Researcher: How does a helical minibinder hold on to a site made largely of loops, where prolines and aromatic rings lie among charged side chains and exposed backbone? It has to cover the greasy patches without leaving polar groups buried and unpaired. The target is a HIT domain-containing protein from Pseudomonadota, possibly just one domain of it.

Target sequence: MIRAVTIALLLAACAPQARLQALPAAVAGSYDLQNPFAKIIRGELPAAKVYEDEYVLAFMDHAPLTPGHVLVISKTSRARNLLEMSPRDLTRIMNVARRVARAQLVALAPDGIDGNRVEQNIGGAQSVFHLHVHVVPHRRGQWATVQKPTPLAERQAMAARLAAAMD

Starting binder: DEERRKEMVEVREEFRDRRNEYVILEYEYLDGPLSPEDREETKEKIEELKEQIKENLEQLEEFLQ

This is the structural model for those sequences.
Amino acid sequence: MIRAVTIALLLAACAPQARLQALPAAVAGSYDLQNPFAKIIRGELPAAKVYEDEYVLAFMDHAPLTPGHVLVISKTSRARNLLEMSPRDLTRIMNVARRVARAQLVALAPDGIDGNRVEQNIGGAQSVFHLHVHVVPHRRGQWATVQKPTPLAERQAMAARLAAAMD
Amino acid sequence: DEERRKEMVEVREEFRDRRNEYVILEYEYLDGPLSPEDREETKEKIEELKEQIKENLEQLEEFLQ
């Protein structure tokens, strides 16, 4: 009795419940289980994986802006965007995004990569409504704006290169 | 006016839904387990959807006039 109550109180004190406030009307909506990232998580579509753990998946964008363009998603949250995701899940995702960015700078420097863009798009700027952080290599002298759909085998080769550079 | 605003909202939502569908089809075209015939049909659907999205953009631009 006493030990069980003490454990429950400690958990409640150390992990406050995340609360989502009502979203502005412009971005209101619900999670669609048929989105492509949900399908990737369920194994219904393939992904060229760079990193995966219990909570987070990092994989190659199917239509990269720059070779090495990675998406980082939660496997366990149905948050559609930054406004819906809990601080804990956001921390998990951003820690992986940071590691991906470092891996890109190390592995792709011979290719002329000298920076990254880290972006999370919301609402009208977003095409897949499962929160994903873009980690986009920046090539010196180029600001990439055009997506290029890329075959799975080519994405898998790049993913292996980045995965080898992950800390 | 209210009628014009309602039309703009409907076109914006259609544009959003079509873009979402476009991305889903693009994933299936590139990575899905499709027969050659199904890949060709998916490609045709993708091109049709691109045209519909272009029409939505033109409609939205007219609302800004």
């Amino acid at each position: 009795m006493i030990r069980a109550v003490t454990i429950a109180l400690l958990l409640a004190a150390c992990a406050p419940q995340a609360r989502l406030q009502a979203l502005p009307a412009a971005v209101a909506g619900s999670y669609d289980l048929q989105n492509p990232f949900a399908k990737i998580i369920r194994g219904e579509l393939p992904a060229a994986k760079v990193y995966e753990d219990e909570y987070v998946l990092a994989f190659m964008d199917h239509a990269p802006l720059t070779p090495g363009h990675v998406l980082v998603i939660s496997k366990t949250s149905r948050a559609r965007n930054l406004l819906e995701m809990s601080p804990r899940d956001l921390t998990r995702i951003m820690n992986v995004a940071r590691r991906v960015a470092r891996a890109q700078l190390v592995a792709l420097a011979p290719d002329g990569i000298d920076g990254n863009r880290v972006e999370q798009n919301i609402g009208g700027a977003q095409s897949v409504f499962h929160l994903h952080v873009h980690v986009v290599p920046h090539r010196r002298g180029q600001w990439a704006t055009v997506q290029k759909p890329t075959p799975l085998a080519e994405r898998q080769a790049m993913a292996a290169r980045l995965a080898a550079a992950m800390d | 006016d209210e009628e014009r605003r309602k039309e703009m909202v409907e076109v914006r939502e259609e544009f959003r839904d079509r873009r979402n569908e476009y991305v889903i089809l693009e994933y299936e075209y590139l990575d899905g387990p499709l027969s050659p015939e199904d890949r060709e049909e998916t490609k045709e659907k993708i091109e049709e959807l691109k045209e519909q999205i272009k029409e939505n953009l033109e409609q939205l631009e007219e609302f800004l006039q």

Modeller: Every structure and binding outcome here is a computed prediction, with nothing measured in an assay. Each variant is made from the best design so far and compared with it.

Researcher: What does D31E do, in the binder's first helix?

Modeller: Predicted affinity decreases, so the starting design stays. The aspartate rests against target P46 and forms a salt bridge with target R155. Glutamate keeps both and also reaches target L152, hydrogen bonding to its backbone. Those contacts don't explain the loss, though a longer, more flexible side chain may cost more to hold in place.

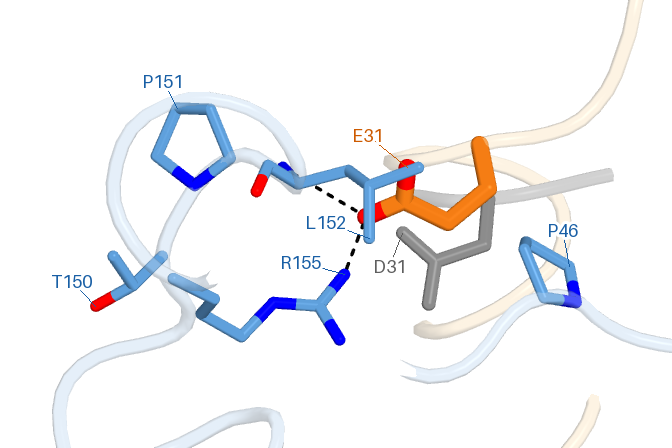
Binder swap D31E near target P46, L152 and R155, with the old side chain gray, the new one orange and target residues blue. These views use one predicted model apiece and draw its polar contacts as dashes; the text follows the consensus of the predictions, so the two can differ.

Researcher: And R19S, further back along that helix?

Modeller: Predicted binding is stronger, and R19S is carried forward. The arginine hydrogen bonds to the backbone of target Q126, whereas serine sits against target S127. Binder F15 also gains contact with target F129. A small side chain may let the helix settle more closely against this loop.

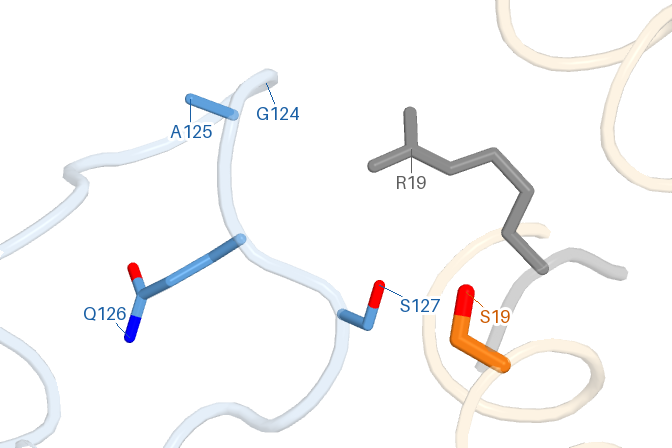
Binder swap R19S beside target G124, A125, Q126 and S127.

Researcher: What happens with R16N?

Modeller: It is predicted to be tolerated, with no clear gain, so it isn't kept. Both side chains touch target F129. Elsewhere, binder V9 and F15 pick up target A28 and G124, and binder R12 moves its hydrogen bond from the backbone of target A25 to that of A26. Binder N20 loses its hydrogen bond to target D32, and binder Y27 leaves target P46. The gains and losses may roughly cancel.

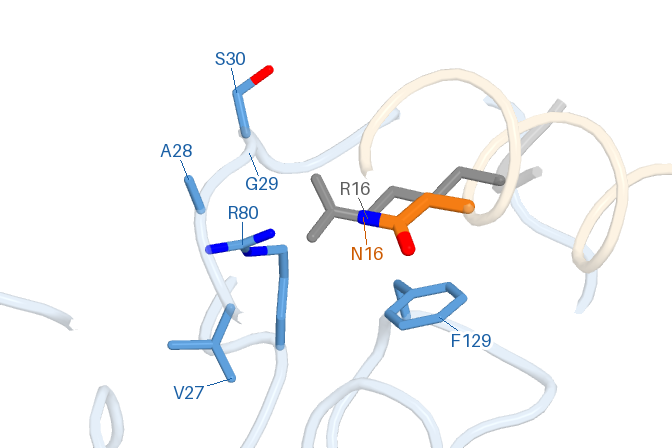
Binder swap R16N among target V27, A28, R80 and F129.

Researcher: How about K6R?

Modeller: Predicted affinity is essentially unchanged, and the lysine stays. Neither side chain has a lasting contact with the target, and both are positive, so the interface probably sees little difference.

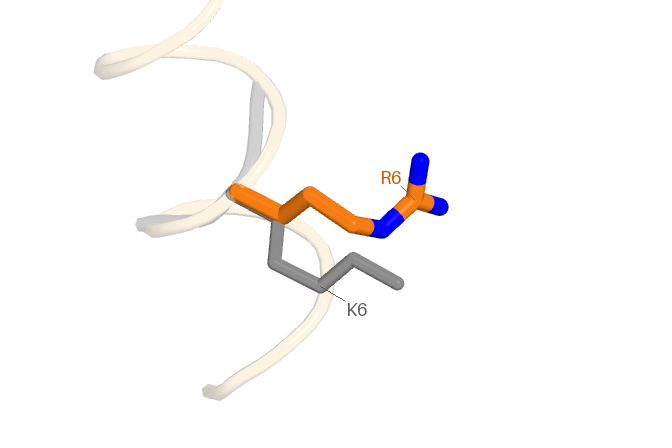
Binder swap K6R, with the old binder laid onto the new pose and no target residue near enough to draw.

Researcher: What does V23D do?

Modeller: It is predicted to be severely damaging and is dropped. The valine lies against target P36, while the aspartate variant cannot be placed reliably on the target, so there are no new contacts to read. The likely problem is that a carboxylate would give up water to face a proline ring that offers it no hydrogen bond.

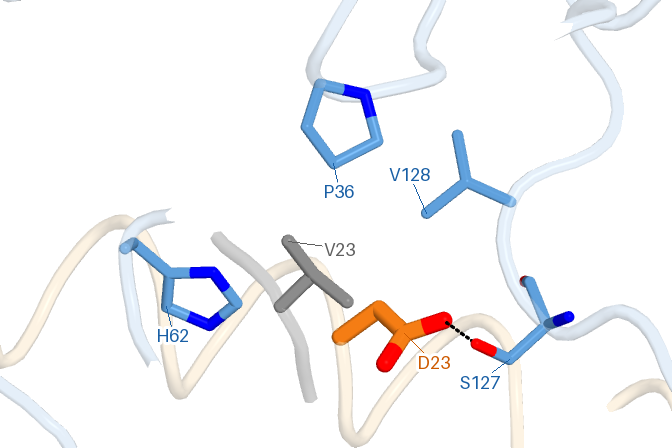
Binder swap V23D near target P36, H62, S127 and V128.

Researcher: What about D31E now that the binder carries S19?

Modeller: Predicted binding is much weaker, so the aspartate remains. Here it touches target P46 and L152, hydrogen bonds to the L152 backbone and pairs with target R155. Glutamate keeps all but the hydrogen bond, and binder I24 loses target P36. That bond can't be the whole explanation, since glutamate makes it in the earlier variant and still fares worse. The shorter acid may simply suit the spacing.

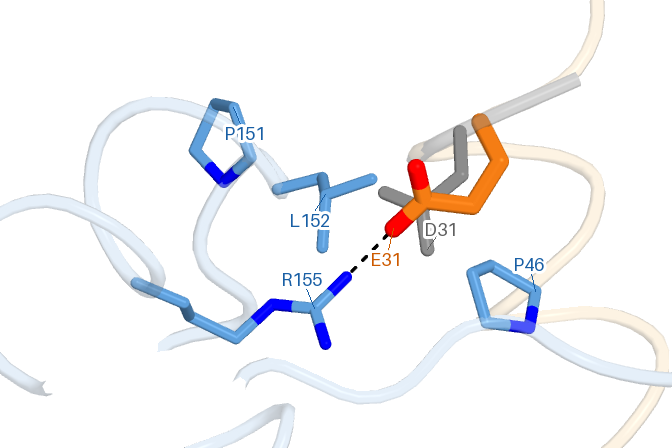
Binder swap D31E beside target P46, P151, L152 and R155.

Researcher: How do D17H and N20Y fare together?

Modeller: The pair is computed to be unfavorable, and neither is kept. Binder D17 sits near the like charge of target D32, while histidine has no consistent partner. Binder N20 hydrogen bonds to target D32 and touches target N35 and P36. Tyrosine keeps that bond and leans on D32 and N35, but leaves P36.

The whole binder also shifts. Its Y27 gains target P36 and F37, and its E28 pairs with target K39, but its F15 and R16 lose target F129 and its R12 loses the bond to target A25. The bulky tyrosine may cause the shift, although the two swaps can't be judged separately.

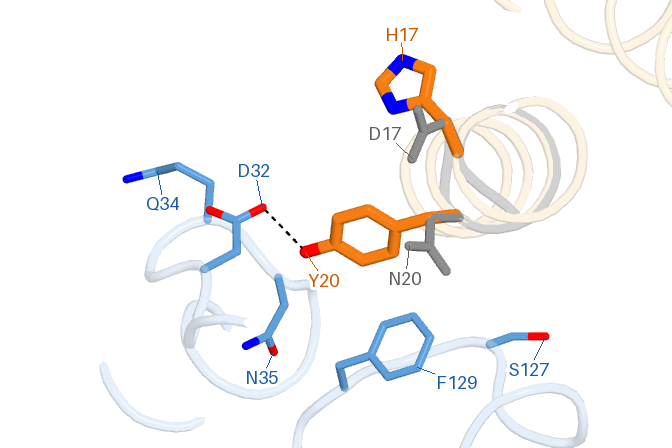
Binder swaps D17H and N20Y near target D32, N35 and F129, with the old binder laid onto the new pose.

Researcher: What comes of R16L?

Modeller: Predicted affinity decreases sharply, and the swap is discarded. Arginine lies against target F129, whereas leucine only grazes target G123 and G124. Further along, binder Y27 loses target P46 and binder D31 loses target L152. Since asparagine is tolerated here, losing the positive charge is unlikely to be the cause. This position may prefer a polar side chain that can stay beside the F129 ring.

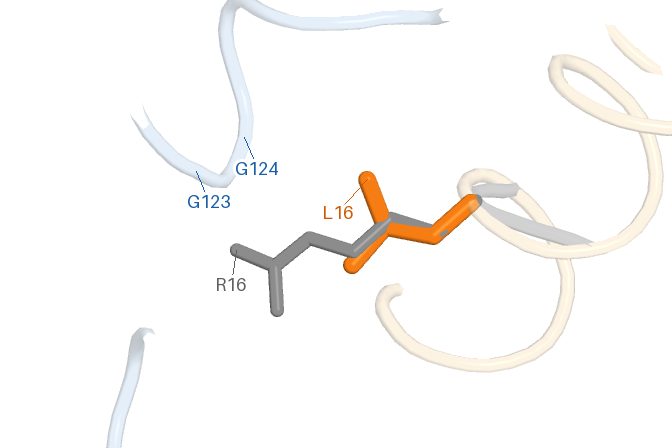
Binder swap R16L near target G123 and G124, with the old binder laid onto the new pose.

Researcher: And V23Y?

Modeller: This variant is expected to be a weaker binder, so valine stays. Tyrosine keeps the valine's contact with target P36 and adds target H62, S127 and V128, while binder S19 loses its contact with S127. The ring may crowd a space suited to something smaller. Touching more residues doesn't necessarily mean fitting better.

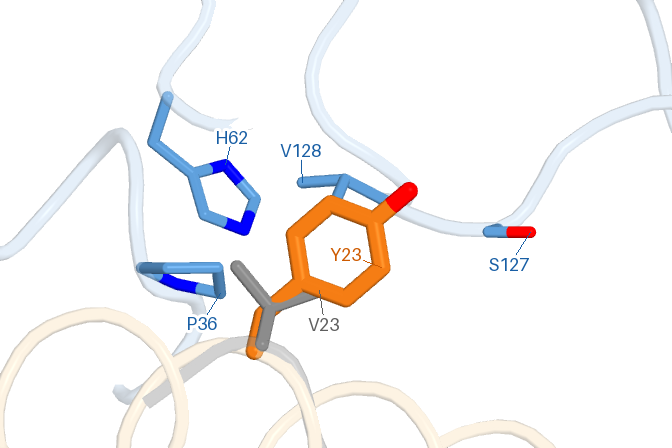
Binder swap V23Y among target P36, H62, S127 and V128.

Researcher: What is the effect of L30M?

Modeller: Predicted binding is weaker, and leucine is retained. It touches target H62, P149 and T150, while methionine trades H62 for target P151. Binder Y27 also loses target P46. The branched leucine may bridge the two target loops better than a flexible, unbranched chain does.

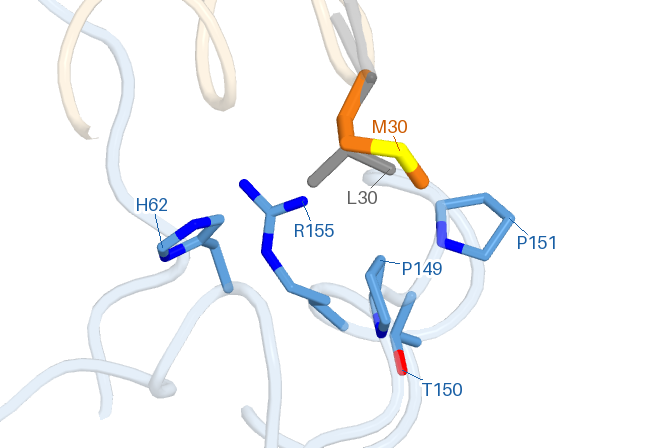
Binder swap L30M beside target H62, P149, T150 and P151.

Researcher: How does I24V turn out?

Modeller: It is predicted to be advantageous and joins R19S in the best design so far. Both side chains touch target P36 and K39, so the differences lie around them. Binder S19 now hydrogen bonds to the backbone of target S127 instead of just resting against it, binder N20 trades its bond to target D32 for one to the backbone of target F129, and binder Y27 gains target P36. Binder R12 loses its bond to target A25. Trimming one carbon may let the neighbours seat better while preserving the nonpolar contact.

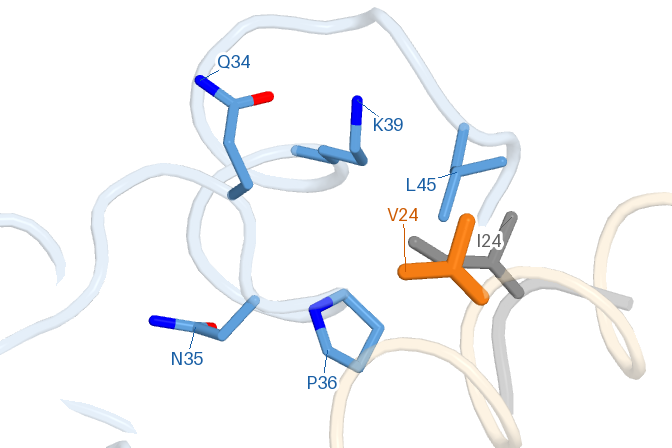
Binder swap I24V near target N35, P36 and K39.

Researcher: What about R16N together with D17F?

Modeller: Predicted affinity increases, and both are carried forward. In the preceding design, binder R16 hydrogen bonds to the backbone of target A26 and A28 and touches target V27 and F129, but sits near the positive target R80. Asparagine keeps only the F129 contact. Binder D17 is close to the negative target D32, and phenylalanine lies against that residue without a charge. Binder M8 and V9 also gain target A25, and V9 gains target A28.

Relief of two like-charge repulsions is a plausible reason. Neither swap gets sole credit, because R16N alone is neutral in a different background and D17F never appears alone.

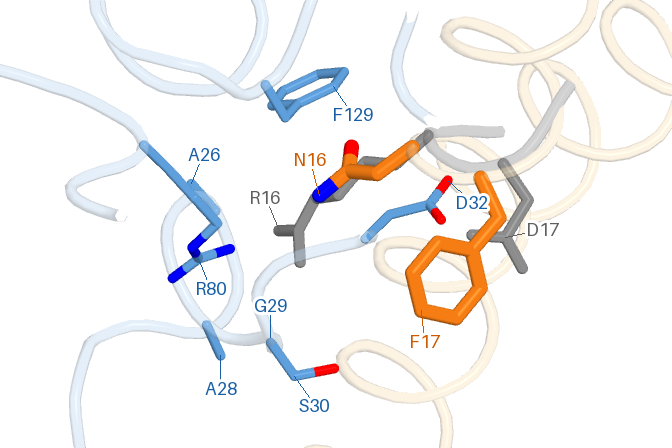
Binder swaps R16N and D17F among target A26, A28, D32, R80 and F129.

Researcher: What happens when V23D is combined with Y27W?

Modeller: The combination is computed to be highly unfavorable and isn't kept. Beforehand, binder V23 touches target P36 and V128, and binder Y27 touches target P36, I40, L45 and H62. Afterwards, no dependable bound arrangement emerges. The aspartate is the likelier cause, given its earlier result, but this variant can't separate the two.

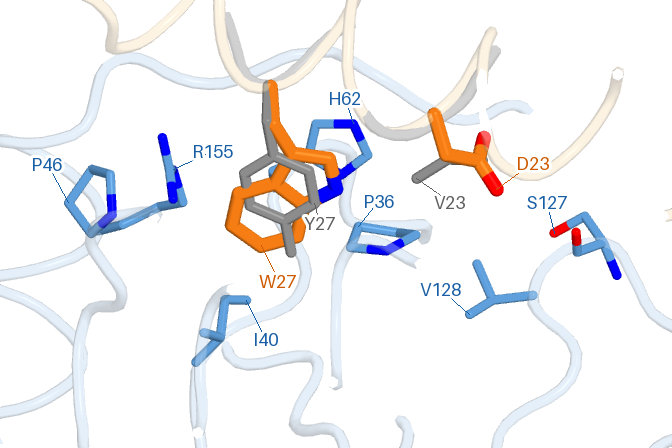
Binder swaps V23D and Y27W near target P36, I40, H62 and V128.

Researcher: And D31Y?

Modeller: It is expected to give a much weaker binder, so aspartate stays. Tyrosine gives up target P46 and the salt bridge to target R155. Instead it touches target H62, T150 and P151, hydrogen bonding to the backbone of the first two. Binder F15 and V23 gain target F129 and S127, but binder Y27 loses target P36 and I40, and binder L30 loses target H62. The new bonds apparently don't repay the lost charge pair and the disturbed neighbours.

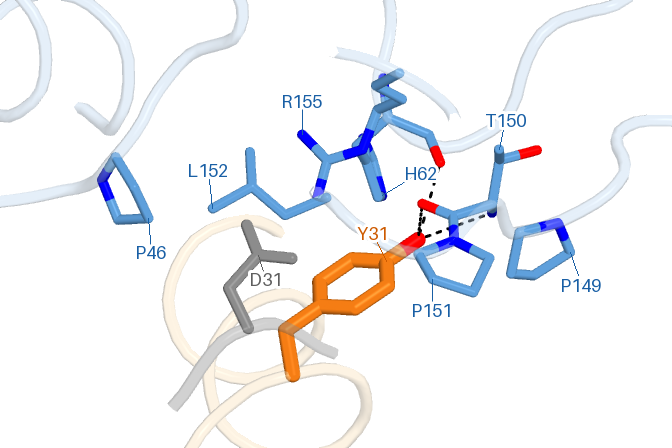
Binder swap D31Y among target P46, H62, T150, P151 and R155.

Researcher: What does Y27W do on its own?

Modeller: Predicted binding is about the same, and the best design so far keeps tyrosine. Both rings touch target I40, L45 and H62. Tryptophan leaves target P36, reaches target F37 and F59, and hydrogen bonds to the backbone of target P46. This largely nonpolar pocket seems to accept either aromatic, which also points to V23D as the trouble in the paired variant.

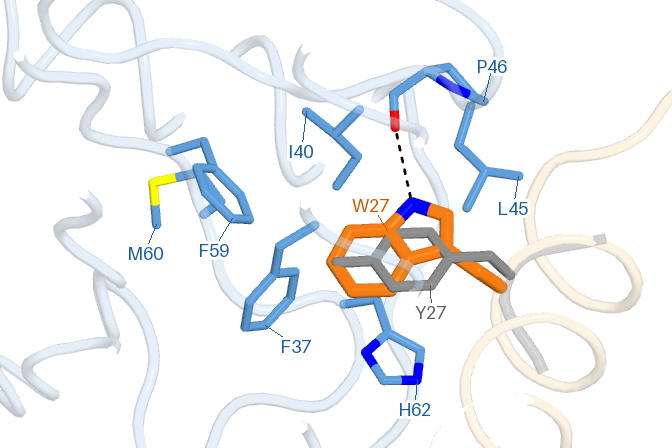
Binder swap Y27W among target F37, I40, L45, P46, F59 and H62.

Researcher: And V23D on its own in this background?

Modeller: Predicted affinity decreases steeply, and valine is kept. Its contacts with target P36 and V128 give way to a complex too uncertain to interpret. The swap is thus enough to do the predicted damage without tryptophan, probably because it puts a charge against a nonpolar patch.

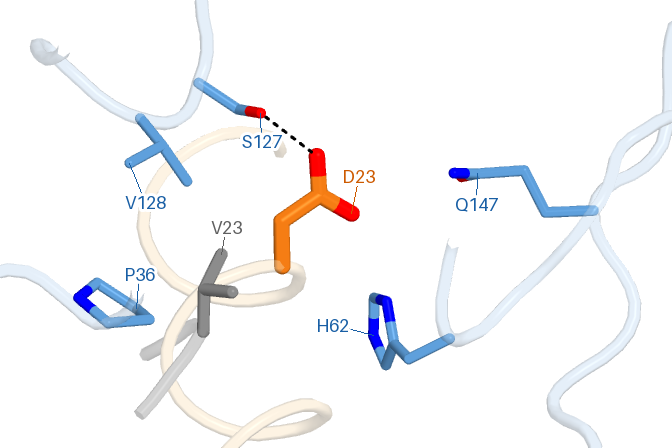
Binder swap V23D beside target P36, H62, S127, V128 and Q147.

Researcher: Which design comes out best overall?

Modeller: The one carrying R16N, D17F, R19S and I24V. Its predicted binding is much stronger than the starting design's, and its interface is modelled with confidence.

Final binder: DEERRKEMVEVREEFNFRSNEYVVLEYEYLDGPLSPEDREETKEKIEELKEQIKENLEQLEEFLQ

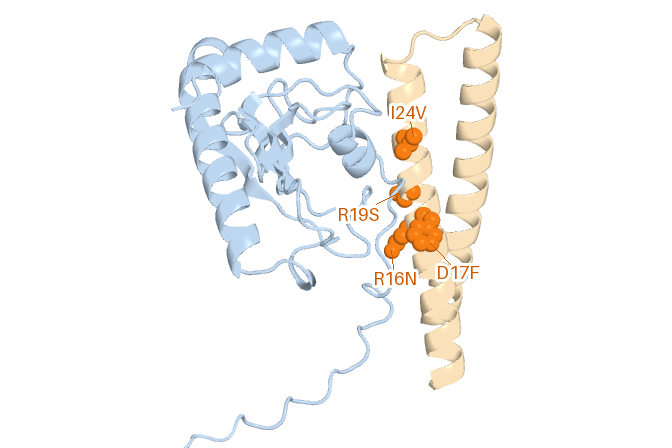
The whole final complex, with the target pale blue, the binder pale orange and the side chains changed by R16N, D17F, R19S and I24V as orange spheres.

Researcher: So what does this target want from a binder?

Modeller: The predictions favor one long helix with a nonpolar patch flanked by polar contacts. Binder V23 and V24 supply compact side chains around target P36. An aromatic at binder position 27, tyrosine or tryptophan, meets target I40, L45 and H62, and leucine at 30 spans target H62, P149 and T150. Beside these, binder D31 pairs with target R155 and is favored over both glutamate and tyrosine.

On the other side of the patch, the predictions favor small polar residues: binder N16 against target F129, binder S19 bonding to the backbone of target S127, and binder N20 bonding, in the final model, to both target D32 and the F129 backbone. Binder F17 lies against target D32, with support only as a pair with N16. Binder R5, M8, V9, R12 and E13 follow the target loop from L23 to S30, and binder E26 hydrogen bonds to target H62, though no swap tests these.

Above all, the predictions argue against aspartate at binder position 23, leucine at 16, and glutamate or tyrosine at 31. They also disfavor tyrosine at 23 and methionine at 30, and they suggest keeping like charges away from target D32 and R80.